Interviewer: A methionine on one of the target's helices sits among side chains from the nanobody's CDR1, CDR3 and framework. The target is a DUF1805 domain-containing protein from Methanosarcinales, possibly just one domain of it.

Its sequence is: MKIRLSGGEAHCYLIPIEPAPLIVIAARRGFVMCGYLDMRAVEEMGVAAAKVRGVHSFNDVLNAQIVEATSCARQMGVSVGMRGKDALERMC

The starting nanobody is: EVQLVESGGGLVQTGDSLRLSCAASGSLSIILISAWFRQAPGKQRELVARVTILGGTKYADFAKVRFTISRDTAKQTVYLQMSSLRPEDTAVYYCAVLDIFGLYWGQGTQVTVSS

Modelled complex:
């Protein structure tokens, strides 16, 4: 599924697993992902990524607050407490 | 179990080109990031290049002009085109893939550049 942000397109992916779906929304330079995201792995790869928790839909991810972000994402202006949509705009 | 397998390494001369390939031995899910790292003897492993699912690339400073990362999503394959090779490029080159479920590493392929 594709959505339009101010800075470009984002692509949304959902895998329906239990107890909560695995959800990622990717912009051109990085992504926001649900609580399944392994922050150490993405930090070691040097990628721009940020985590949200307690999400069950794409809208949930867009409206949730970032709880963790990689160094690369923070250099792009992503910060903890930012809404997922705003974080994605930084990573377009 | 999915394994990443690198190929295309070897012994070459200064100024030569090489193309490294990395293929998955099984089915990966949604691939978020594909990357190449390298490690020379006695040095820490360092990023060479990576590409995101939407095509965003990042290169280490030493690679920006001489190396190109690309991928073939249908074949689950990532490539590193290396040009104008130098002795300091001598290293083991590792493929890394982050799919939606986790991070996978290849075993590495040796690249040796003689003067």
């Amino acid at each position: 599924m594709k959505i339009r942000l101010s800075g470009g397109e984002a692509h949304c992916y959902l895998i329906p697993i239990e107890p909560a779906p695995l959800i990622v929304i990717a912009a051109r330079r990085g992504f926001v992902m649900c609580g399944y995201l392994d922050m150490r792995a993405v930090e070691e790869m040097g990628v721009a990524a940020a985590k949200v928790r307690g999400v069950h839909s794409f809208n949930d991810v867009l409206n949730a607050q970032i709880v963790e972000a990689t160094s690369c994402a923070r250099q792009m202006g992503v910060s903890v407490g930012m809404r997922g949509k705003d974080a994605l705009e930084r990573m377009c | 179990e999915v394994q990443l397998v690198e190929s295309g390494g070897g012994l070459v001369q200064t100024g030569d080109s090489l193309r490294l390939s990395c293929a998955a031995s099984g089915s990966l899910s949604i691939i978020l990031i594909s990357a190449w790292f390298r490690q020379a003897p006695g040095k820490q492993r360092e990023l060479v290049a990576r590409v995101t699912i939407l095509g965003g690339t990042k290169y280490a400073d030493f690679a920006k002009v001489r190396f190109t990362i690309s991928r073939d999503t249908a074949k689950q394959t990532v490539y590193l085109q290396m040009s104008s090779l130098r002795p300091e490029d001598t290293a083991v080159y590792y493929c890394a893939v982050l799919d939606i479920f986790g991070l996978y590493w290849g075993q590495g392929t040796q690249v040796t550049v003689s003067s």

What surrounds that methionine?

Designer: Numbering each chain sequentially, without an antibody scheme, it is the target's M45. The site also includes a largely hydrophobic set of strand residues, Y13, I15, L22, V24 and F31, and loops carrying R28, R29, G46 and V47. All the structures and outcomes we discuss are computed, and none is measured.

Interviewer: The first trial is G55Y, in the binder's CDR2. The glycine only grazes the target's R28. What does tyrosine do?

Designer: It comes out far behind the starting design in the prediction. No reliable pose emerges, so there are no new contacts to inspect. The loop may need glycine's backbone freedom here, or lack room for a ring.

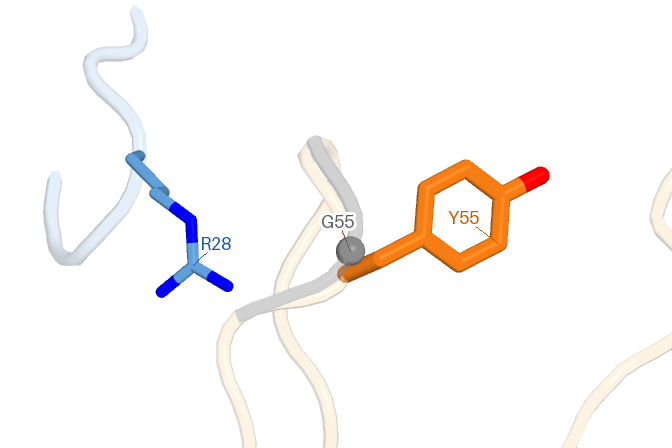
G55Y beside the target's R28, with the old residue in gray, the new one in orange and the target's residues in blue. Only one of the repeated predictions is pictured each time, with dashes for its possible hydrogen bonds; only those that persist from model to model count as bonds in the text.

Interviewer: Next door is L54F. That leucine rests against the target's H11, A27 and R28, and its backbone hydrogen-bonds to R28.

Designer: This also falls far behind, and the complex is left uncertain. Phenylalanine is still hydrophobic, so I suspect its flat, rigid ring fits the spot less well than leucine does.

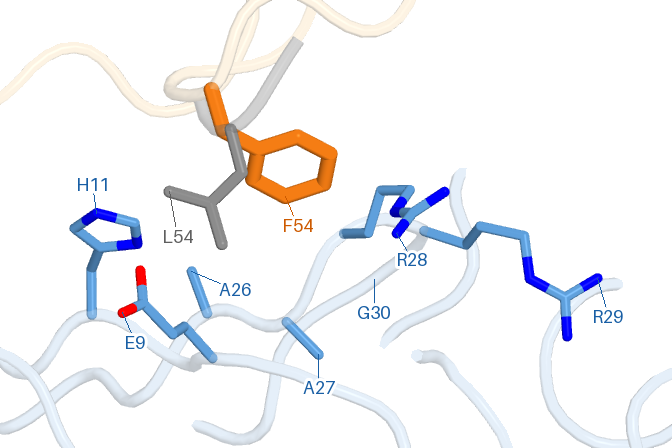
L54F with the target's H11, A26, A27 and R28.

Interviewer: What about G56L? This CDR2 glycine also just brushes the target's R28.

Designer: The prediction puts it well behind, without a dependable binding arrangement. A greasy side chain may be a poor partner for the charged end of an arginine.

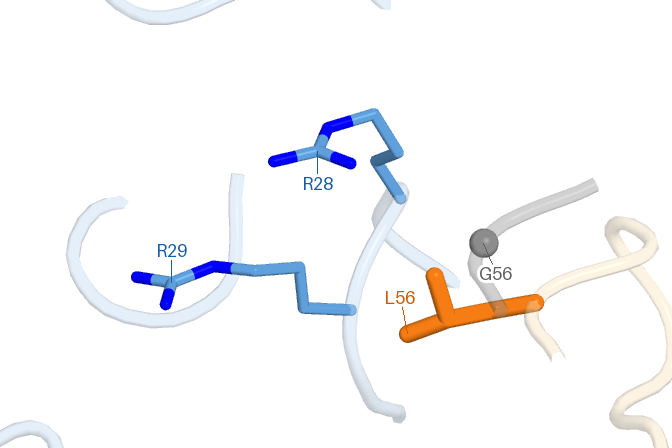
G56L near the target's R28 and R29.

Interviewer: L54W returns to the leucine lying against the target's H11, A27 and R28.

Designer: Tryptophan trails by a wide margin and yields no convincing pose. As with phenylalanine, a ring probably cannot settle into the space that leucine occupies.

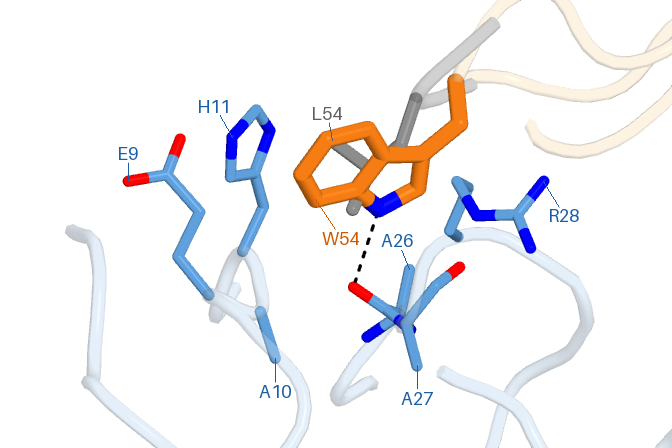
L54W among the target's E9, H11, A27 and R28.

Interviewer: In CDR3, the binder's A96 makes only glancing contact with the target's M45. How does A96E fare?

Designer: It lands far behind, and the nanobody cannot be placed with confidence. Glutamate brings a charge toward a hydrophobic methionine and near the target's acidic E44, either of which could be costly.

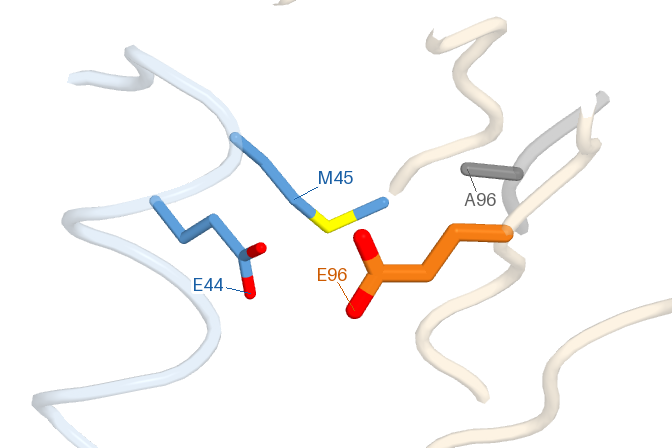
A96E with the target's E44 and M45.

Interviewer: L54T puts something smaller in place of the leucine that meets the target's H11, A27 and R28.

Designer: That comes out far behind too, with no trustworthy pose. Excess bulk therefore cannot explain every result here. Threonine is shorter and more polar, and may leave the space underfilled.

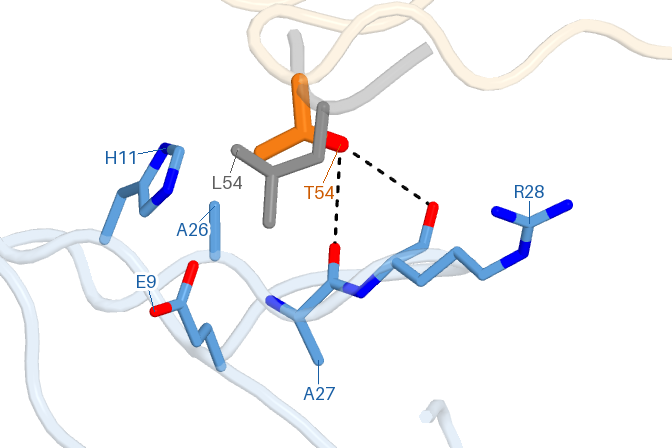
L54T beside the target's H11, A26, A27 and R28.

Interviewer: And I100K? This CDR3 isoleucine lies on the target's I15, L22 and V24.

Designer: It drops a long way behind in the prediction, and the pose is unresolved. Those partners are all hydrocarbon side chains. Burying lysine there would likely strip water from its charge and offer nothing in return.

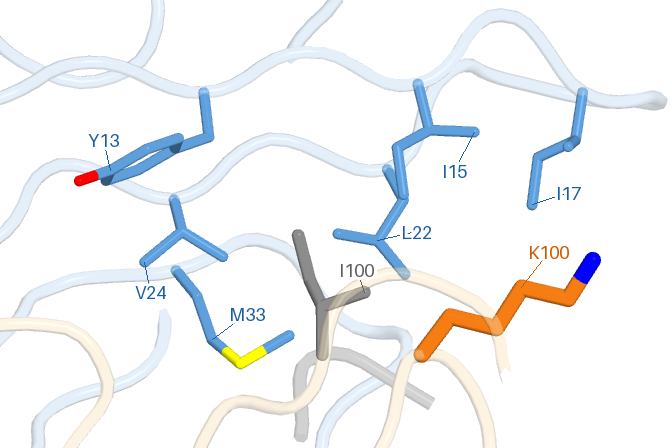
I100K with the target's I15, L22 and V24.

Interviewer: L54I swaps the leucine against the target's H11, A27 and R28 for its isomer.

Designer: Even that finishes far behind, again lacking a credible pose. Isoleucine matches leucine's size and greasiness but branches closer to the backbone. Taken with the rings and threonine, this suggests that the position depends on leucine's particular shape.

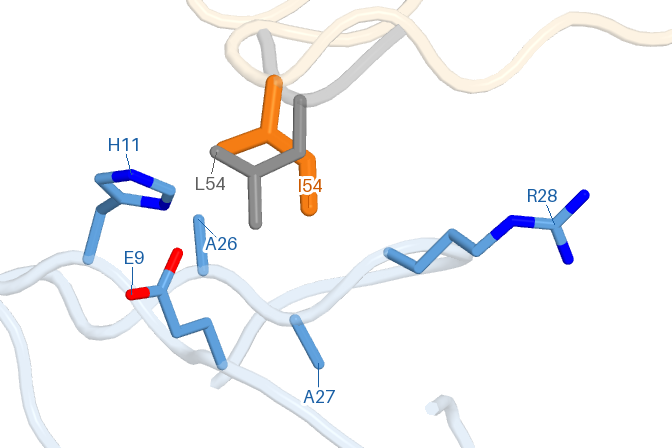
L54I among the target's H11, A26, A27 and R28.

Interviewer: The binder's L103, in CDR3, touches A41 and M45 on the target's helix. What happens with L103F?

Designer: The prediction leaves it far behind and offers no firm placement. A stiff ring may sit awkwardly against the helix, though there are no contacts to check that against.

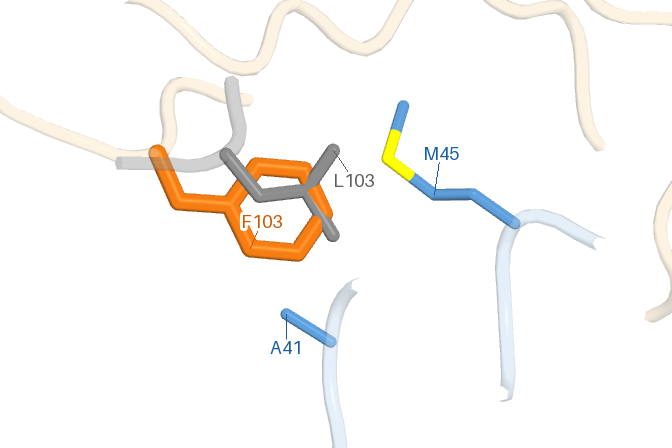
L103F with the target's A41 and M45.

Interviewer: L103M offers the target's A41 and M45 a flexible chain in place of that same leucine.

Designer: Methionine also ends up far behind, with the complex poorly defined. Since neither a ring nor an unbranched chain serves, leucine's compact fork may matter, either for meeting the helix or for supporting CDR3.

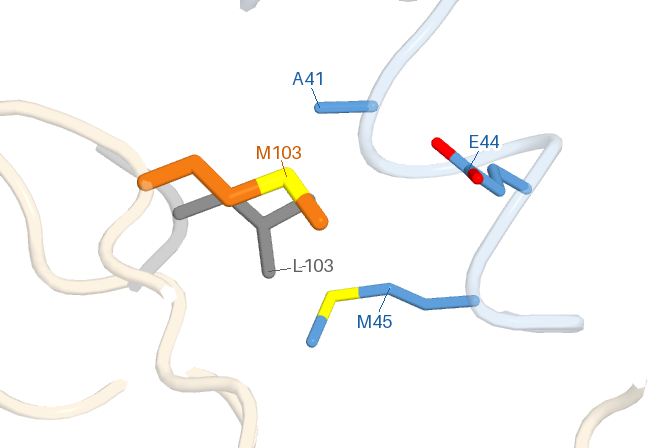
L103M beside the target's A41, E44 and M45.

Interviewer: Back in CDR2, T52 hydrogen-bonds to the backbone of the target's R28 and leans on R29. What does T52S do?

Designer: It comes out behind, though less severely. Serine keeps the hydrogen bond but loses the contact with R29, and the binder's I33 parts from the target's F31. Threonine's methyl group probably supplies packing that a hydroxyl cannot. The starting sequence is still the best design so far.

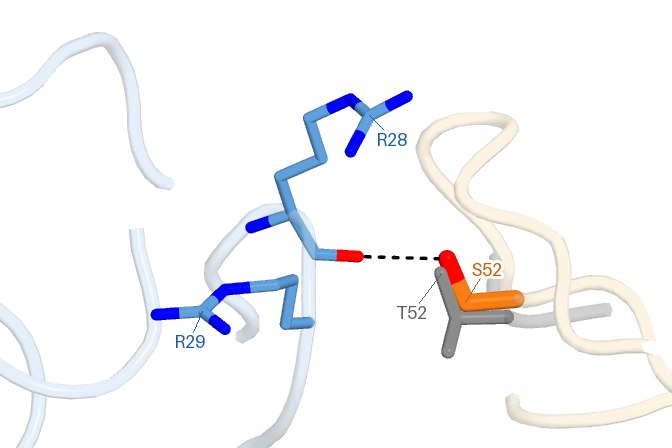
T52S with the target's R28 and R29.

Interviewer: G56D revisits the glycine that skims the target's R28.

Designer: Aspartate comes out ahead in the prediction and is carried forward. It forms a salt bridge with R28 and nestles against both R28 and R29. Elsewhere, the binder's L98 gains the target's V42, while I33 loses F31. Given leucine's result, this position can evidently accept a side chain, and the likely difference is a negative charge facing the arginines.

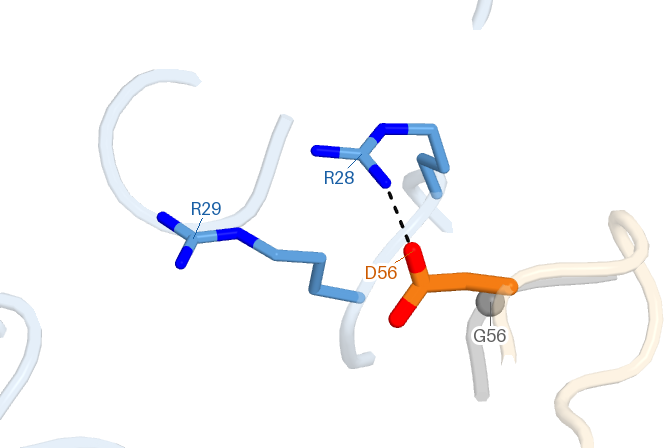
G56D near the target's R28 and R29.

Interviewer: On that background comes I30L, in CDR1. The isoleucine contacts the target's Y13 and I15.

Designer: This moves ahead again, making I30L/G56D the best design so far. Leucine keeps Y13 but gives up I15. The binder's I33 regains the target's F31 and adds V42, and its F37 reaches E44. Meanwhile, T52 loses its hydrogen bond to R28 and its contact with R29, and L54 stops packing against R28. The nanobody may be settling toward the helix, but the contacts at position 30 alone don't explain the gain.

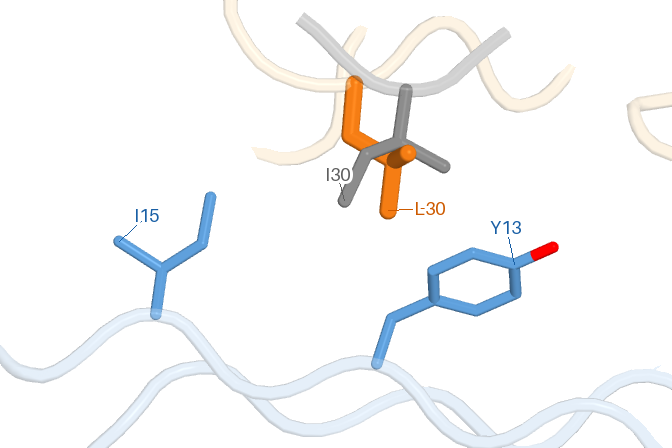
I30L with the target's Y13 and I15.

Interviewer: R50E reverses a charge in CDR2. The arginine hydrogen-bonds to the backbone of the target's G46 and rests on V47.

Designer: It falls far behind the best design so far. Glutamate only skims M45, G46 and V47. The binder's K58 takes up a hydrogen bond to the G46 backbone, D56 meets the target's R28 and L103 meets A41, but I33 loses F31 and V42, and F37 loses E44. Arginine's reach and ability to donate hydrogen bonds probably suit this loop, and the shorter acid supplies neither.

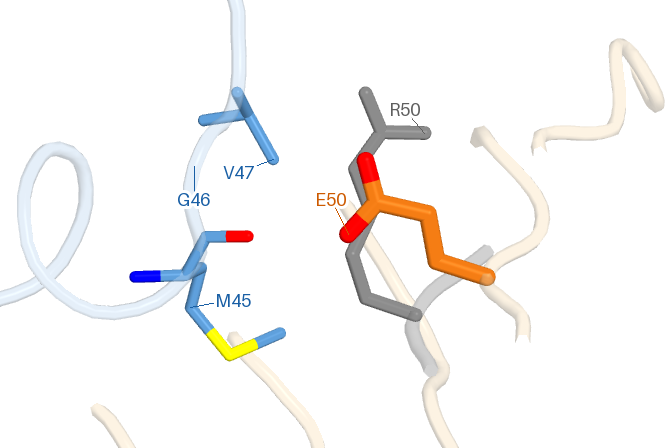
R50E beside the target's M45, G46 and V47.

Interviewer: F101G removes a CDR3 ring that lies against the target's I15, I17 and L22.

Designer: The two come out about level in the prediction, so the mutation isn't kept. Glycine makes no lasting contact with the target, while the binder's L103 picks up A41. The ring may contribute less than its contacts imply, perhaps because neighboring I100 also covers I15 and L22.

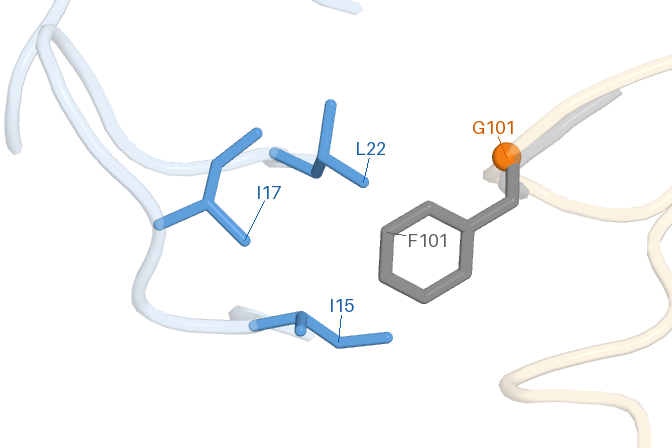
F101G with the target's I15, I17 and L22.

Interviewer: What about I33S? This CDR1 isoleucine sits against the target's F31, V42, M45 and V47.

Designer: It is roughly a tie, and isoleucine stays. Serine makes only light contact with M45 and V47. The binder's R50 and T52 lose V47, and L98 loses M45, but A96 gains M45, L54 gains R28 and L103 gains A41. That rearrangement may compensate, though the contacts don't really explain why losing so central a side chain costs so little.

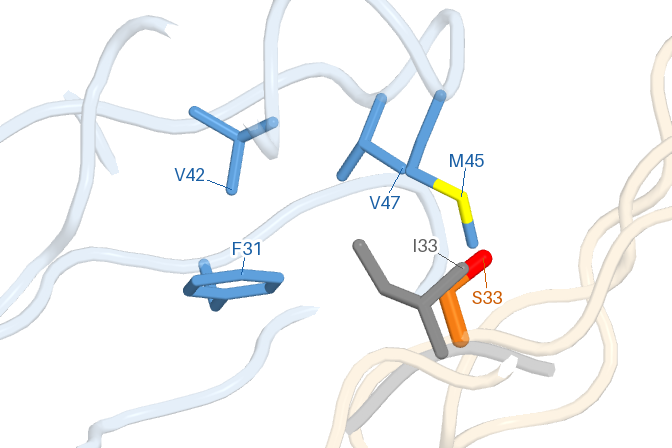
I33S among the target's F31, V42, M45 and V47.

Interviewer: Which design is best overall?

Designer: I30L/G56D, which comes out far ahead of the start and has a confidently predicted interface.

Its sequence is: EVQLVESGGGLVQTGDSLRLSCAASGSLSLILISAWFRQAPGKQRELVARVTILGDTKYADFAKVRFTISRDTAKQTVYLQMSSLRPEDTAVYYCAVLDIFGLYWGQGTQVTVSS

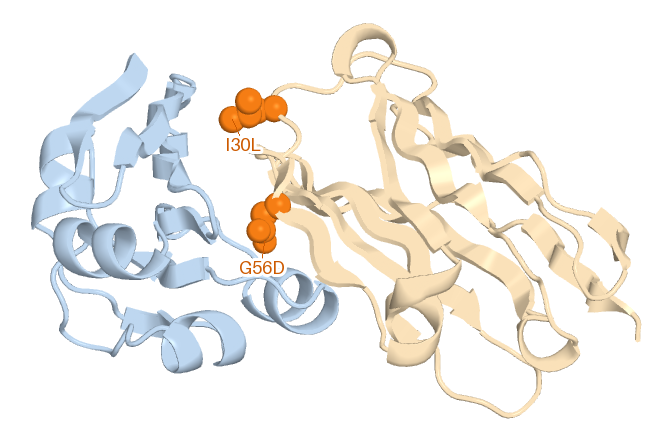
The whole final complex, with the target in pale blue, the binder in pale orange and the side chains that differ from the start as orange spheres.

Interviewer: So what does this target want from a binder?

Designer: The predictions favor hydrophobic cover for the strands and helix. The binder's L30 and I53 meet the target's Y13, L32 meets V24 and F31, and I100 lies on I15, L22 and V24. The target's M45 is enclosed by the binder's I33, A35, F37, L47 and L98, with the framework's R45 forming a salt bridge to the target's E44 alongside.

Shape appears to matter, with leucine preferred at binder positions 30, 54 and 103, although L103 has no steady target contact in the final model. Near the target's loops, the predictions favor arginine at 50, glycine at 55, threonine over serine at 52 and aspartate at 56. The aspartate's salt bridge and the threonine's hydrogen bond are absent from the final model, so those explanations remain tentative.

The predictions argue against lysine at 100, glutamate at 50 or 96, tyrosine at 55, leucine at 56 and even conservative swaps at 54 or 103. Positions 33 and 101 each tolerate a much smaller residue, so a side chain that looks well packed is not necessarily one that predicted binding depends on.